Side-chain swaps in an antibody Fv against phosphoribosyl-AMP cyclohydrolase

The starting design was an antibody Fv that sat across a helix, nearby strands and the N-terminus of its target, phosphoribosyl-AMP cyclohydrolase. All structures and binding outcomes here were computed, and none was measured.

Target: MSPIPDLTYNADGLIPCIVQDVDTREVLMMAWMNAESLRLTLERGETVFWSRSRQELWHKGATSGNTQTLVNLRYDCDADTVLALVHPAGPACHTGERTCFYRSFDQGVSPAEIG

Starting design, numbered sequentially along each chain: VH: QVQLQESGPGLVKPSETLSLTCTVSGFSVSEYILHWVRQAPGKGLEWLGVINPSGYTGYNTPFTSRLTISVDTSKNQFSLKLSSVTAADTAVYYCARLELLTLYHWGQGTLVTVSS VL: EIVLTQSPDFQSVTPKEKVTITCRASQSDIYGFHWYQQKPDQSPKLLIKHVSTLASGIPSRFSGSGSGTDFTLTINSLEAEDAATYYCQQTNLLSSTFGQGTKLEIK

In silico complex, binder last:
């Protein structure tokens, strides 16, 4: 039996990974994994993605220190999406925000401005 | 070629701090999840804790107030400190490396006796 | 938090017999489940990884099975050198636990 379940990767050999803060339950980001980045995520105990634009492994936080320690790794009913429950060491977004999902469709509402 | 070796004092006095070092070769401590496990004489295996490459630790609940696991990447070592020891902490202490959720590589173990 | 309970604690066995050791987990959300063999004055030795995969160099008389919370180690034709203590282990990403051990002795 393999430690990695039979996952359904897309035509490019990729599977989406949703990253969620295990304590706050806030969804932090989504990024792509291939089979190797998933294996490294389990080996290191911290998220490793595949960068589609750079065509290379992406060790989240390797330079910035904003790593994401893996607490739990789950997959959905169709086995085509992975959920990583993490302790983030810092912001998930390159803009400095805790989550990459800080902008809303209405664009006119900021949580900080409204309170 | 993957090797782990525990070292430290074999005798520690009650109430003092037990300090052990695991020296590794064939890999970097900065790239793998590393564990400490112990076994009291005549008893079973007891998991103590874990550290990942970014220094995040997980400890077995009874030890959370007394146990510190750390890494020294410049020496390619990781260590265990257990404070306020008693005779119940007498055990063989093992370091081990996780490989795909398996503790496949173990050190030889080192006996630490807690006695006056 | 996840407790592993092995059965039996001890068994006296005759060579060539089939031996079965069970391990029950208190919860089913485990990532890795493994079996170790330990002989006196030795480090634990990985026997079976990921429920059913034999570790390198382990004889085919050993097998593992199970799922969910119930796991089994089987020795199909016991040999004298199999006298040892056997431990099950679960490993999550930031934690691990061992069963209490099962000691096998030769009659």
């Amino acid at each position: 039996m393999s430690p990695i379940p039979d996952l359904t990767y897309n035509a490019d050999g990729l599977i989406p990974c949703i990253v969620q803060d295990v304590d706050t339950r806030e969804v932090l980001m989504m990024a792509w994994m291939n089979a190797e980045s998933l294996r490294l995520t389990l080996e290191r105990g911290e998220t490793v993605f595949w960068s589609r634009s750079r065509q290379e492994l992406w060790h989240k936080g390797a330079t910035s220190g904003n790593t994401q320690t893996l607490v739990n790794l789950r997959y959905d009913c169709d086995a085509d999406t992975v959920l990583a429950l993490v302790h983030p060491a810092g912001p998930a977004c390159h803009t400095g925000e805790r989550t990459c999902f800080y902008r809303s469709f209405d664009q006119g509402v900021s949580p900080a401005e409204i309170g | 070629q993957v090797q782990l070796q525990e070292s430290g004092p074999g005798l520690v006095k009650p109430s003092e701090t037990l300090s052990l070092t695991c020296t590794v070769s064939g890999f970097s401590v900065s790239e793998y999840i590393l564990h400490w496990v112990r076994q009291a004489p005549g008893k079973g295996l007891e998991w103590l804790g874990v550290i990942n490459p970014s220094g995040y630790t997980g400890y077995n609940t009874p030890f959370t107030s007394r146990l510190t696991i750390s890494v020294d990447t410049s020496k390619n070592q990781f260590s265990l400190k257990l404070s306020s020891v008693t005779a119940a902490d007498t055990a063989v202490y093992y370091c081990a490396r996780l490989e795909l959720l398996t503790l496949y590589h173990w050190g030889q173990g080192t006996l630490v006796t807690v006695s006056s | 938090e996840i407790v592993l309970t092995q059965s039996p604690d001890f068994q006296s066995v005759t060579p060539k017999e089939k031996v079965t050791i069970t391990c029950r987990a208190s919860q089913s959300d485990i990532y890795g489940f493994h079996w170790y063999q330990q002989k006196p004055d030795q480090s634990p030795k990985l026997l079976i990884k990921h429920v059913s995969t034999l570790a390198s160099g382990i004889p085919s008389r050993f097998s593992g099975s199970g799922s969910g919370t119930d796991f089994t180690l089987t020795i199909n034709s016991l040999e004298a050198e199999d006298a040892a203590t056997y431990y099950c282990q679960q490993t999550n990403l930031l934690s691990s636990t061992f069963g209490q051990g099962t000691k096998l002795e030769i009659k």

Heavy Ile33, Pro53 and Leu100 gathered around target Glu43, Arg44 and Gly45, where the helix ran into a loop. In CDR-H2, heavy Asn52 and Tyr56 met target Thr69. Light Tyr31, Leu93 and Leu94 followed the target strand from Thr69 to Leu73, while light His50 and Thr53 met the N-terminus. Each trial began from the best design so far, the parent.

1. Heavy Ile33→Asn/heavy Ser54→His/light Tyr31→Asn changed three patches. The isoleucine had rested on target Glu43 through Gly45, the serine had hydrogen-bonded to target Glu46, and the tyrosine to target Asn72 and the Leu73 backbone. Against the parent, predicted binding was far worse. No reliable pose emerged, and no single swap could be blamed.

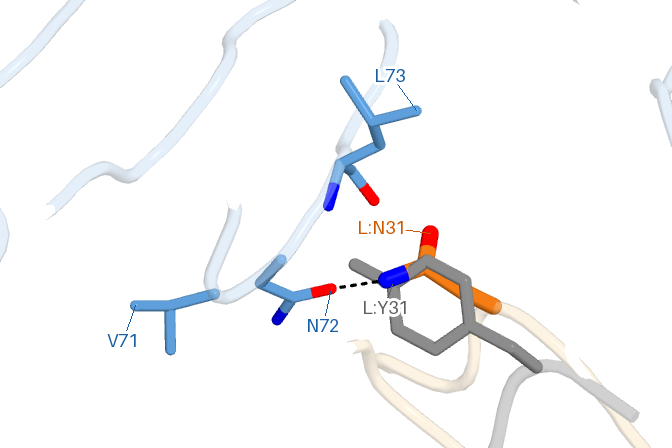
Light Tyr31→Asn beside target Val71, Asn72 and Leu73, with the old side chain gray, the new one orange and the target blue. Throughout, dashed lines are the polar contacts of just the one model drawn; some don't hold up in repeat predictions, and the text doesn't count them.

2. Heavy Asn52→Arg replaced an amide hydrogen-bonded to target Thr69 and the Gly45 backbone. The predicted effect on binding was strongly negative. The Fv could not be placed with confidence; arginine was probably too long for a gap that asparagine bridged neatly.

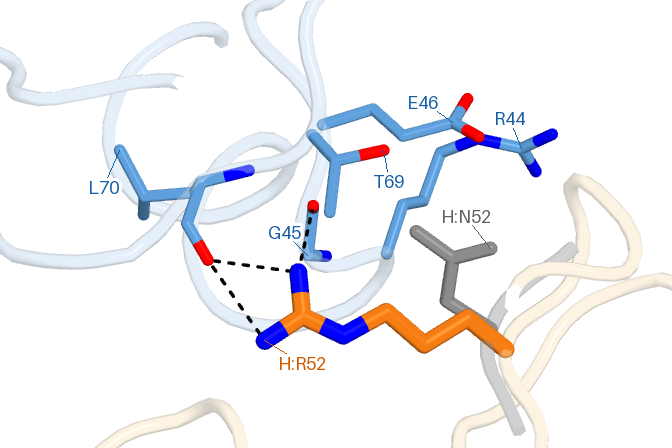
Heavy Asn52→Arg near target Gly45, Glu46 and Thr69.

3. Heavy Tyr56→Gln/light Tyr31→Asn removed two rings, the first lying against target Thr69 and His87, the second against target Asn72. After these swaps, modelled affinity was lower. Heavy Gln56 kept target Thr69 but lost His87, and light Asn31 kept target Leu73 but lost Asn72. Heavy Asn52 also lost both hydrogen bonds. New light-chain backbone bonds to the target strand apparently did not compensate.

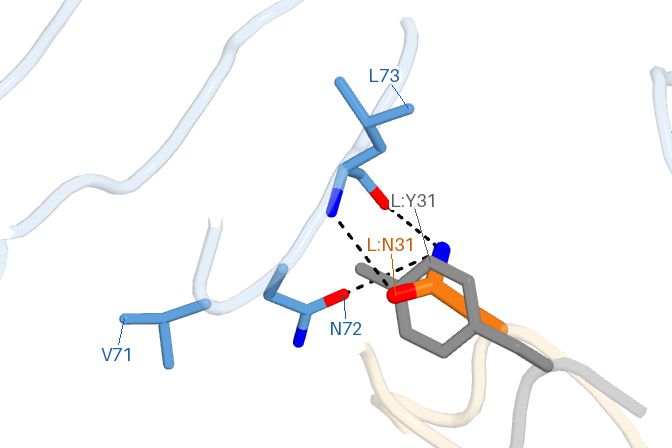
Light Tyr31→Asn beside target Val71, Asn72 and Leu73.

4. Heavy Asn52→Trp put an indole in place of the bridge between target Gly45 and Thr69. It was predicted to weaken binding greatly. Again there was no trustworthy pose. Arginine and tryptophan differ in chemistry but are both large, which suggested a shortage of room.

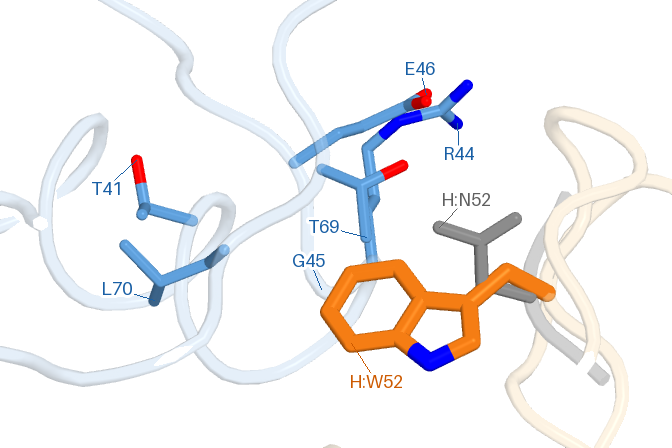
Heavy Asn52→Trp, laid onto the parent's pose, near target Gly45, Glu46 and Thr69.

5. Heavy Glu99→Asn/light Tyr31→Leu changed a residue grazing target Glu43 and the tyrosine bonded to target Asn72 and Leu73. The pair was computed to be far worse than the parent. Without a dependable pose, contacts offered no explanation, and the two swaps could not be separated.

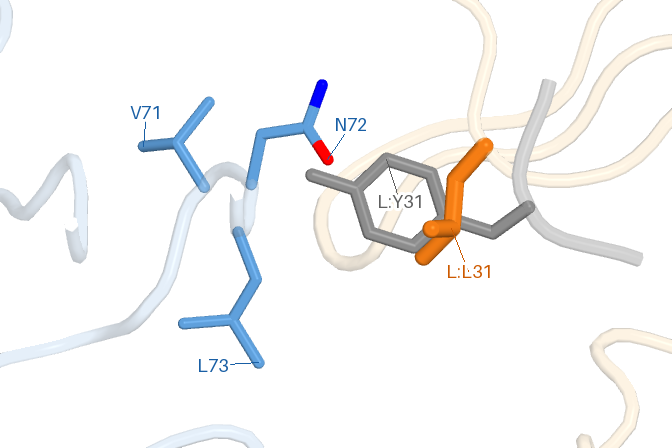
Light Tyr31→Leu beside target Val71, Asn72 and Leu73.

6. Heavy Glu31→Asp/light Thr53→Glu shortened an acid that brushed target Arg44 and replaced a threonine hydrogen-bonded to the target Met1 backbone. The effect on predicted binding was positive, and this became the parent. Heavy Asp31 formed a salt bridge with target Arg44, while light Glu53 only skimmed Met1. A better-placed carboxylate was the likely benefit, although neither swap was tested alone.

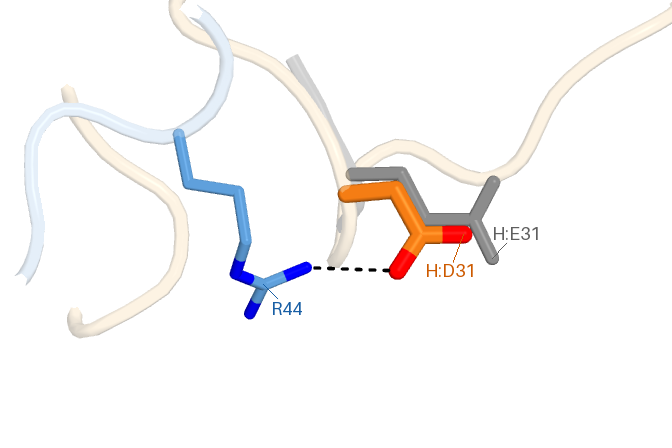
Heavy Glu31→Asp beside target Arg44.

7. Heavy Ile33→Leu moved the branch point of the side chain covering target Glu43, Arg44 and Gly45. Expected affinity afterwards was about the same, so the parent stayed. Leucine kept only the Gly45 contact. Heavy Leu100 let go of target Glu43 as heavy Leu101 reached target Leu42, perhaps an even trade.

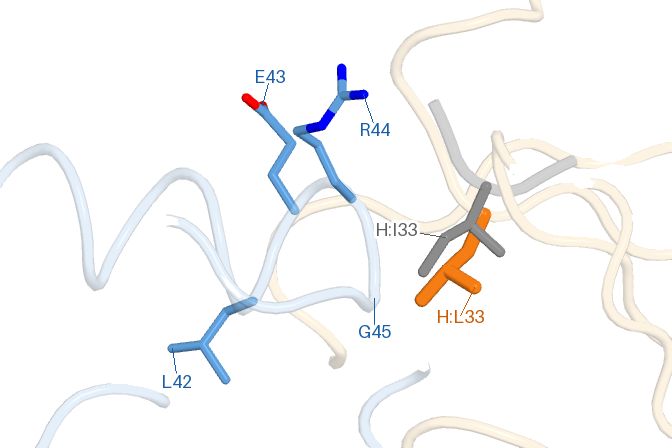
Heavy Ile33→Leu against target Leu42 through Gly45.

8. Light Leu93→Ile reshaped the residue lying along target Leu70, Val71 and Asn72. It left modelled binding essentially as it was and was not kept. Isoleucine lost Asn72 but retained both hydrophobic neighbours, which seemed to be enough.

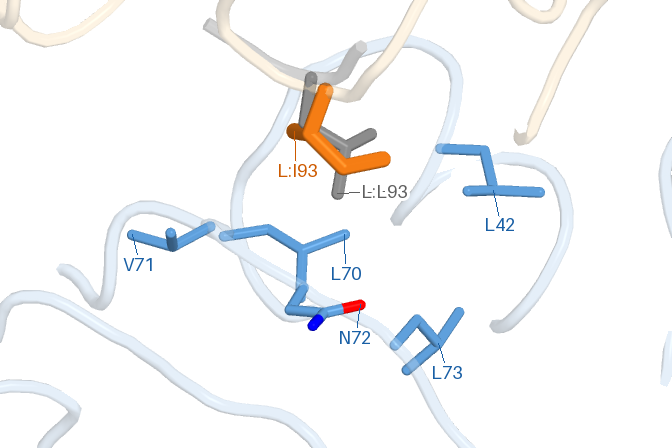
Light Leu93→Ile against target Leu70, Val71 and Asn72.

9. Light His50→Val replaced the ring resting on target Pro3. Relative to the parent, the prediction was worse. Valine still touched Pro3, and light Glu53 even gained a bond to the target Met1 backbone, so the contacts did not explain the decline.

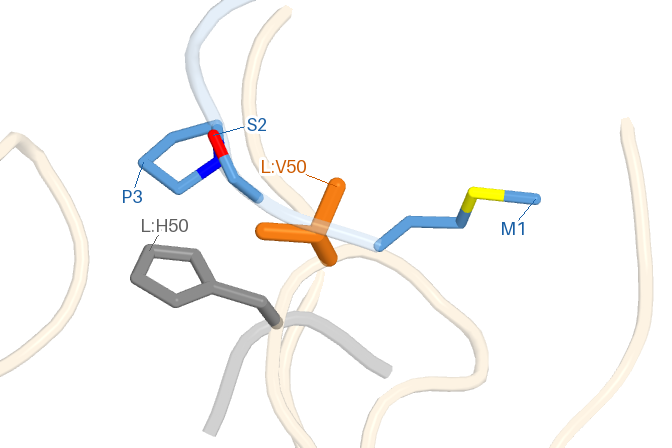
Light His50→Val near target Met1, Ser2 and Pro3.

10. Light Tyr31→Met put a flexible thioether where the phenol had bonded to target Asn72 and Leu73. The computed effect on binding was favourable, and the swap was carried forward. Methionine made only glancing contact with target Leu42, Val71, Asn72 and Leu73. It may have suited this largely nonpolar patch, but the contacts alone did not account for the gain.

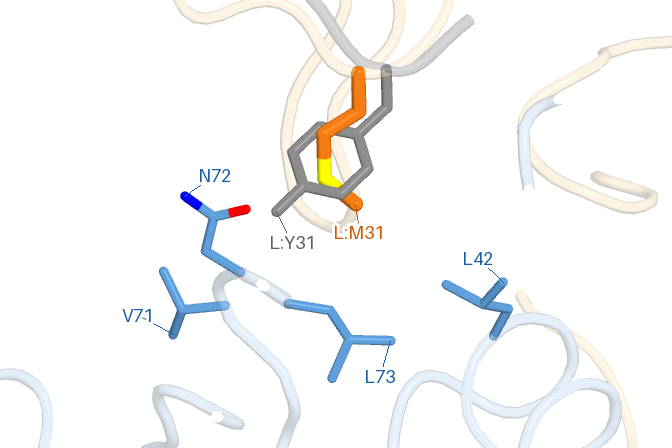
Light Tyr31→Met near target Leu42, Val71, Asn72 and Leu73.

11. Heavy Pro53→Arg/heavy Leu100→Asn/light His50→Tyr altered the partners of target Arg44 and Glu46, of Glu43, and of Pro3, respectively. Afterwards, predicted affinity was far lower. No convincing pose was found. Arginine beside target Arg44 could have been repelled, and losing proline could have loosened CDR-H2, but any of the swaps might have been responsible.

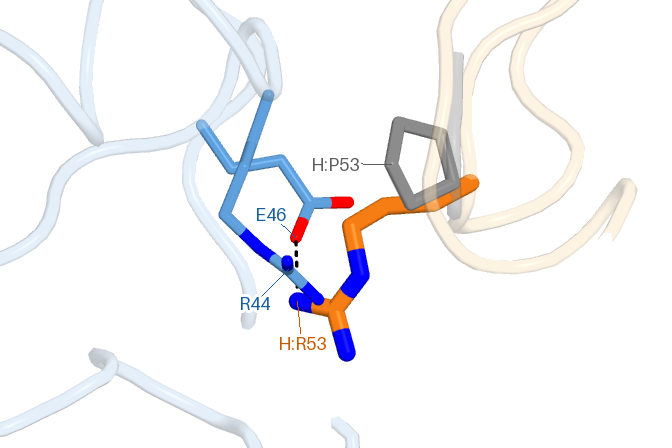
Heavy Pro53→Arg beside target Arg44 and Glu46.

12. Light Ser52→Trp/light Leu94→Lys replaced a serine bonded to the target Met1 backbone and a leucine against target Thr69. Together they weakened modelled binding sharply. Tryptophan found no stable partner, lysine shifted to target Val71, and heavy Ser30 lost its backbone bond to target Arg44. Lost hydrogen bonds and a charge against a nonpolar surface were both plausible costs.

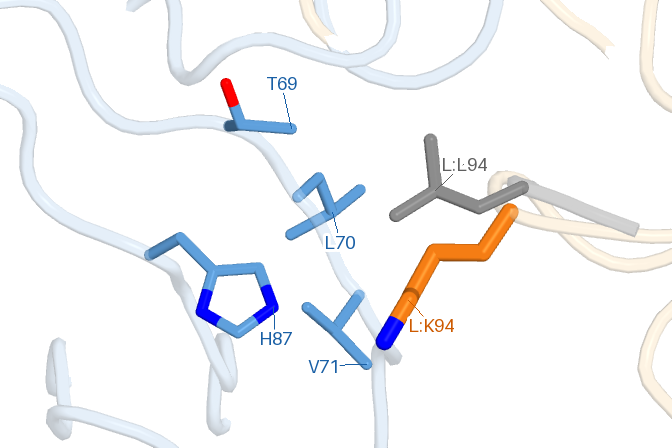
Light Leu94→Lys near target Thr69, Leu70, Val71 and His87.

13. Heavy Asn52→Ile/heavy Tyr56→Glu/heavy Glu99→Tyr changed the amide bonded to target Thr69, the ring on target Thr69 and His87, and an acid close to target Glu43. The variant was predicted to bind far worse than the parent. Heavy Ile52 touched target Thr69 without a hydrogen bond, and heavy Glu56 bonded to it but abandoned His87. Heavy Tyr99 lay against target Glu43, which lost its bond to the heavy Leu100 backbone. These losses probably outweighed any relief of charge repulsion.

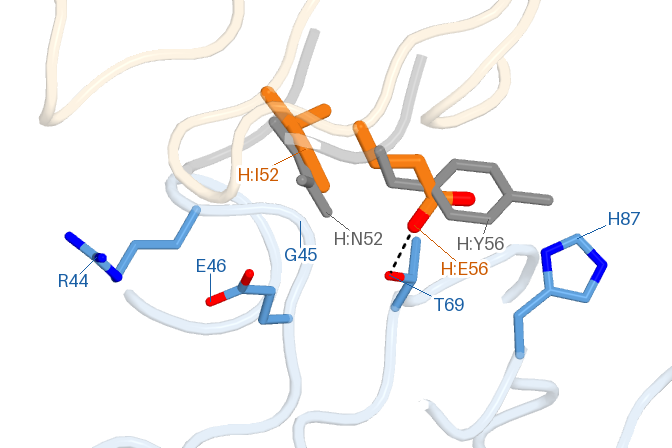
Heavy Asn52→Ile/heavy Tyr56→Glu near target Gly45, Thr69 and His87.

14. Heavy Ile33→Leu/heavy Leu98→Ala/light Leu93→Ile changed residues that respectively covered target Arg44 and Gly45, grazed Glu43, and rested on Leu70. The expected effect on binding was positive, and all three were kept. Light Ile93 added target Val71, while both heavy positions retained their contacts. The two isomer swaps had been neutral singly in an earlier parent, so the gain may have come from trimming heavy Leu98 or from the combination.

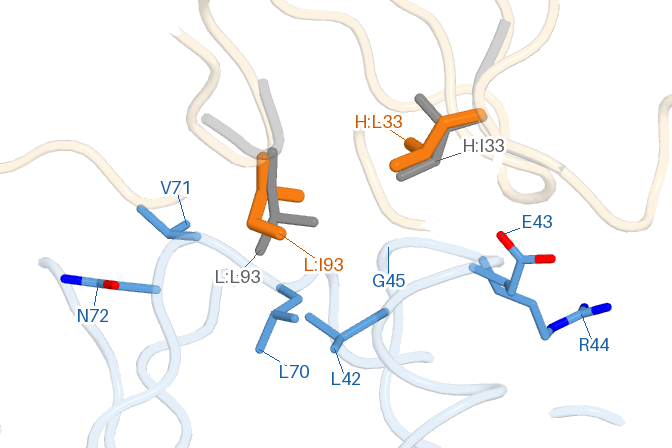
Heavy Ile33→Leu/light Leu93→Ile near target Arg44, Gly45, Leu70 and Val71.

15. Light Ser95→Thr added a methyl group to a residue with no lasting target contact. After the swap, computed affinity was about the same, and the parent stood. Threonine did not engage the target either, presumably why it mattered so little.

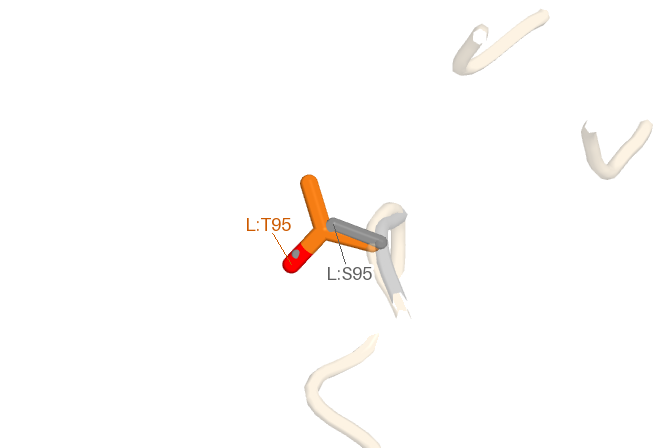
Light Ser95→Thr, with no target residue close enough to draw.

The best design came from trial 14 and was predicted to bind far better than the start. It carried heavy Glu31→Asp/Ile33→Leu/Leu98→Ala and light Tyr31→Met/Thr53→Glu/Leu93→Ile.

Final design: VH: QVQLQESGPGLVKPSETLSLTCTVSGFSVSDYLLHWVRQAPGKGLEWLGVINPSGYTGYNTPFTSRLTISVDTSKNQFSLKLSSVTAADTAVYYCARAELLTLYHWGQGTLVTVSS VL: EIVLTQSPDFQSVTPKEKVTITCRASQSDIMGFHWYQQKPDQSPKLLIKHVSELASGIPSRFSGSGSGTDFTLTINSLEAEDAATYYCQQTNILSSTFGQGTKLEIK

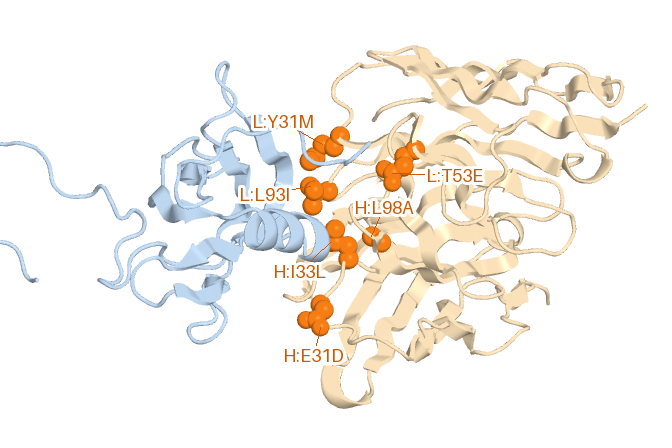
The final complex, with the target pale blue, the binder pale orange and side chains changed from the start as orange spheres.

At the target's helix end, the predictions favoured a short acid at heavy 31 for Arg44 and an aliphatic side chain at heavy 33 over Arg44 and Gly45. Heavy Pro53 lay alongside, and heavy Leu100 met target Arg39 and Glu43. The best designs kept a compact amide at heavy 52 for target Gly45 and Thr69, a small hydroxyl at heavy 54 for target Glu46 and Thr67, and tyrosine at heavy 56 for target Thr69 and His87.

Along the target strand, the predictions favoured nonpolar partners: methionine at light 31, leucine or isoleucine at light 93, and the original leucine at light 94. Against target Pro3, they preferred histidine to valine at light 50. The clearest thing to avoid was bulk at heavy 52. New charges at heavy 53, heavy 56 or light 94 also looked risky, though each was tried only alongside other swaps.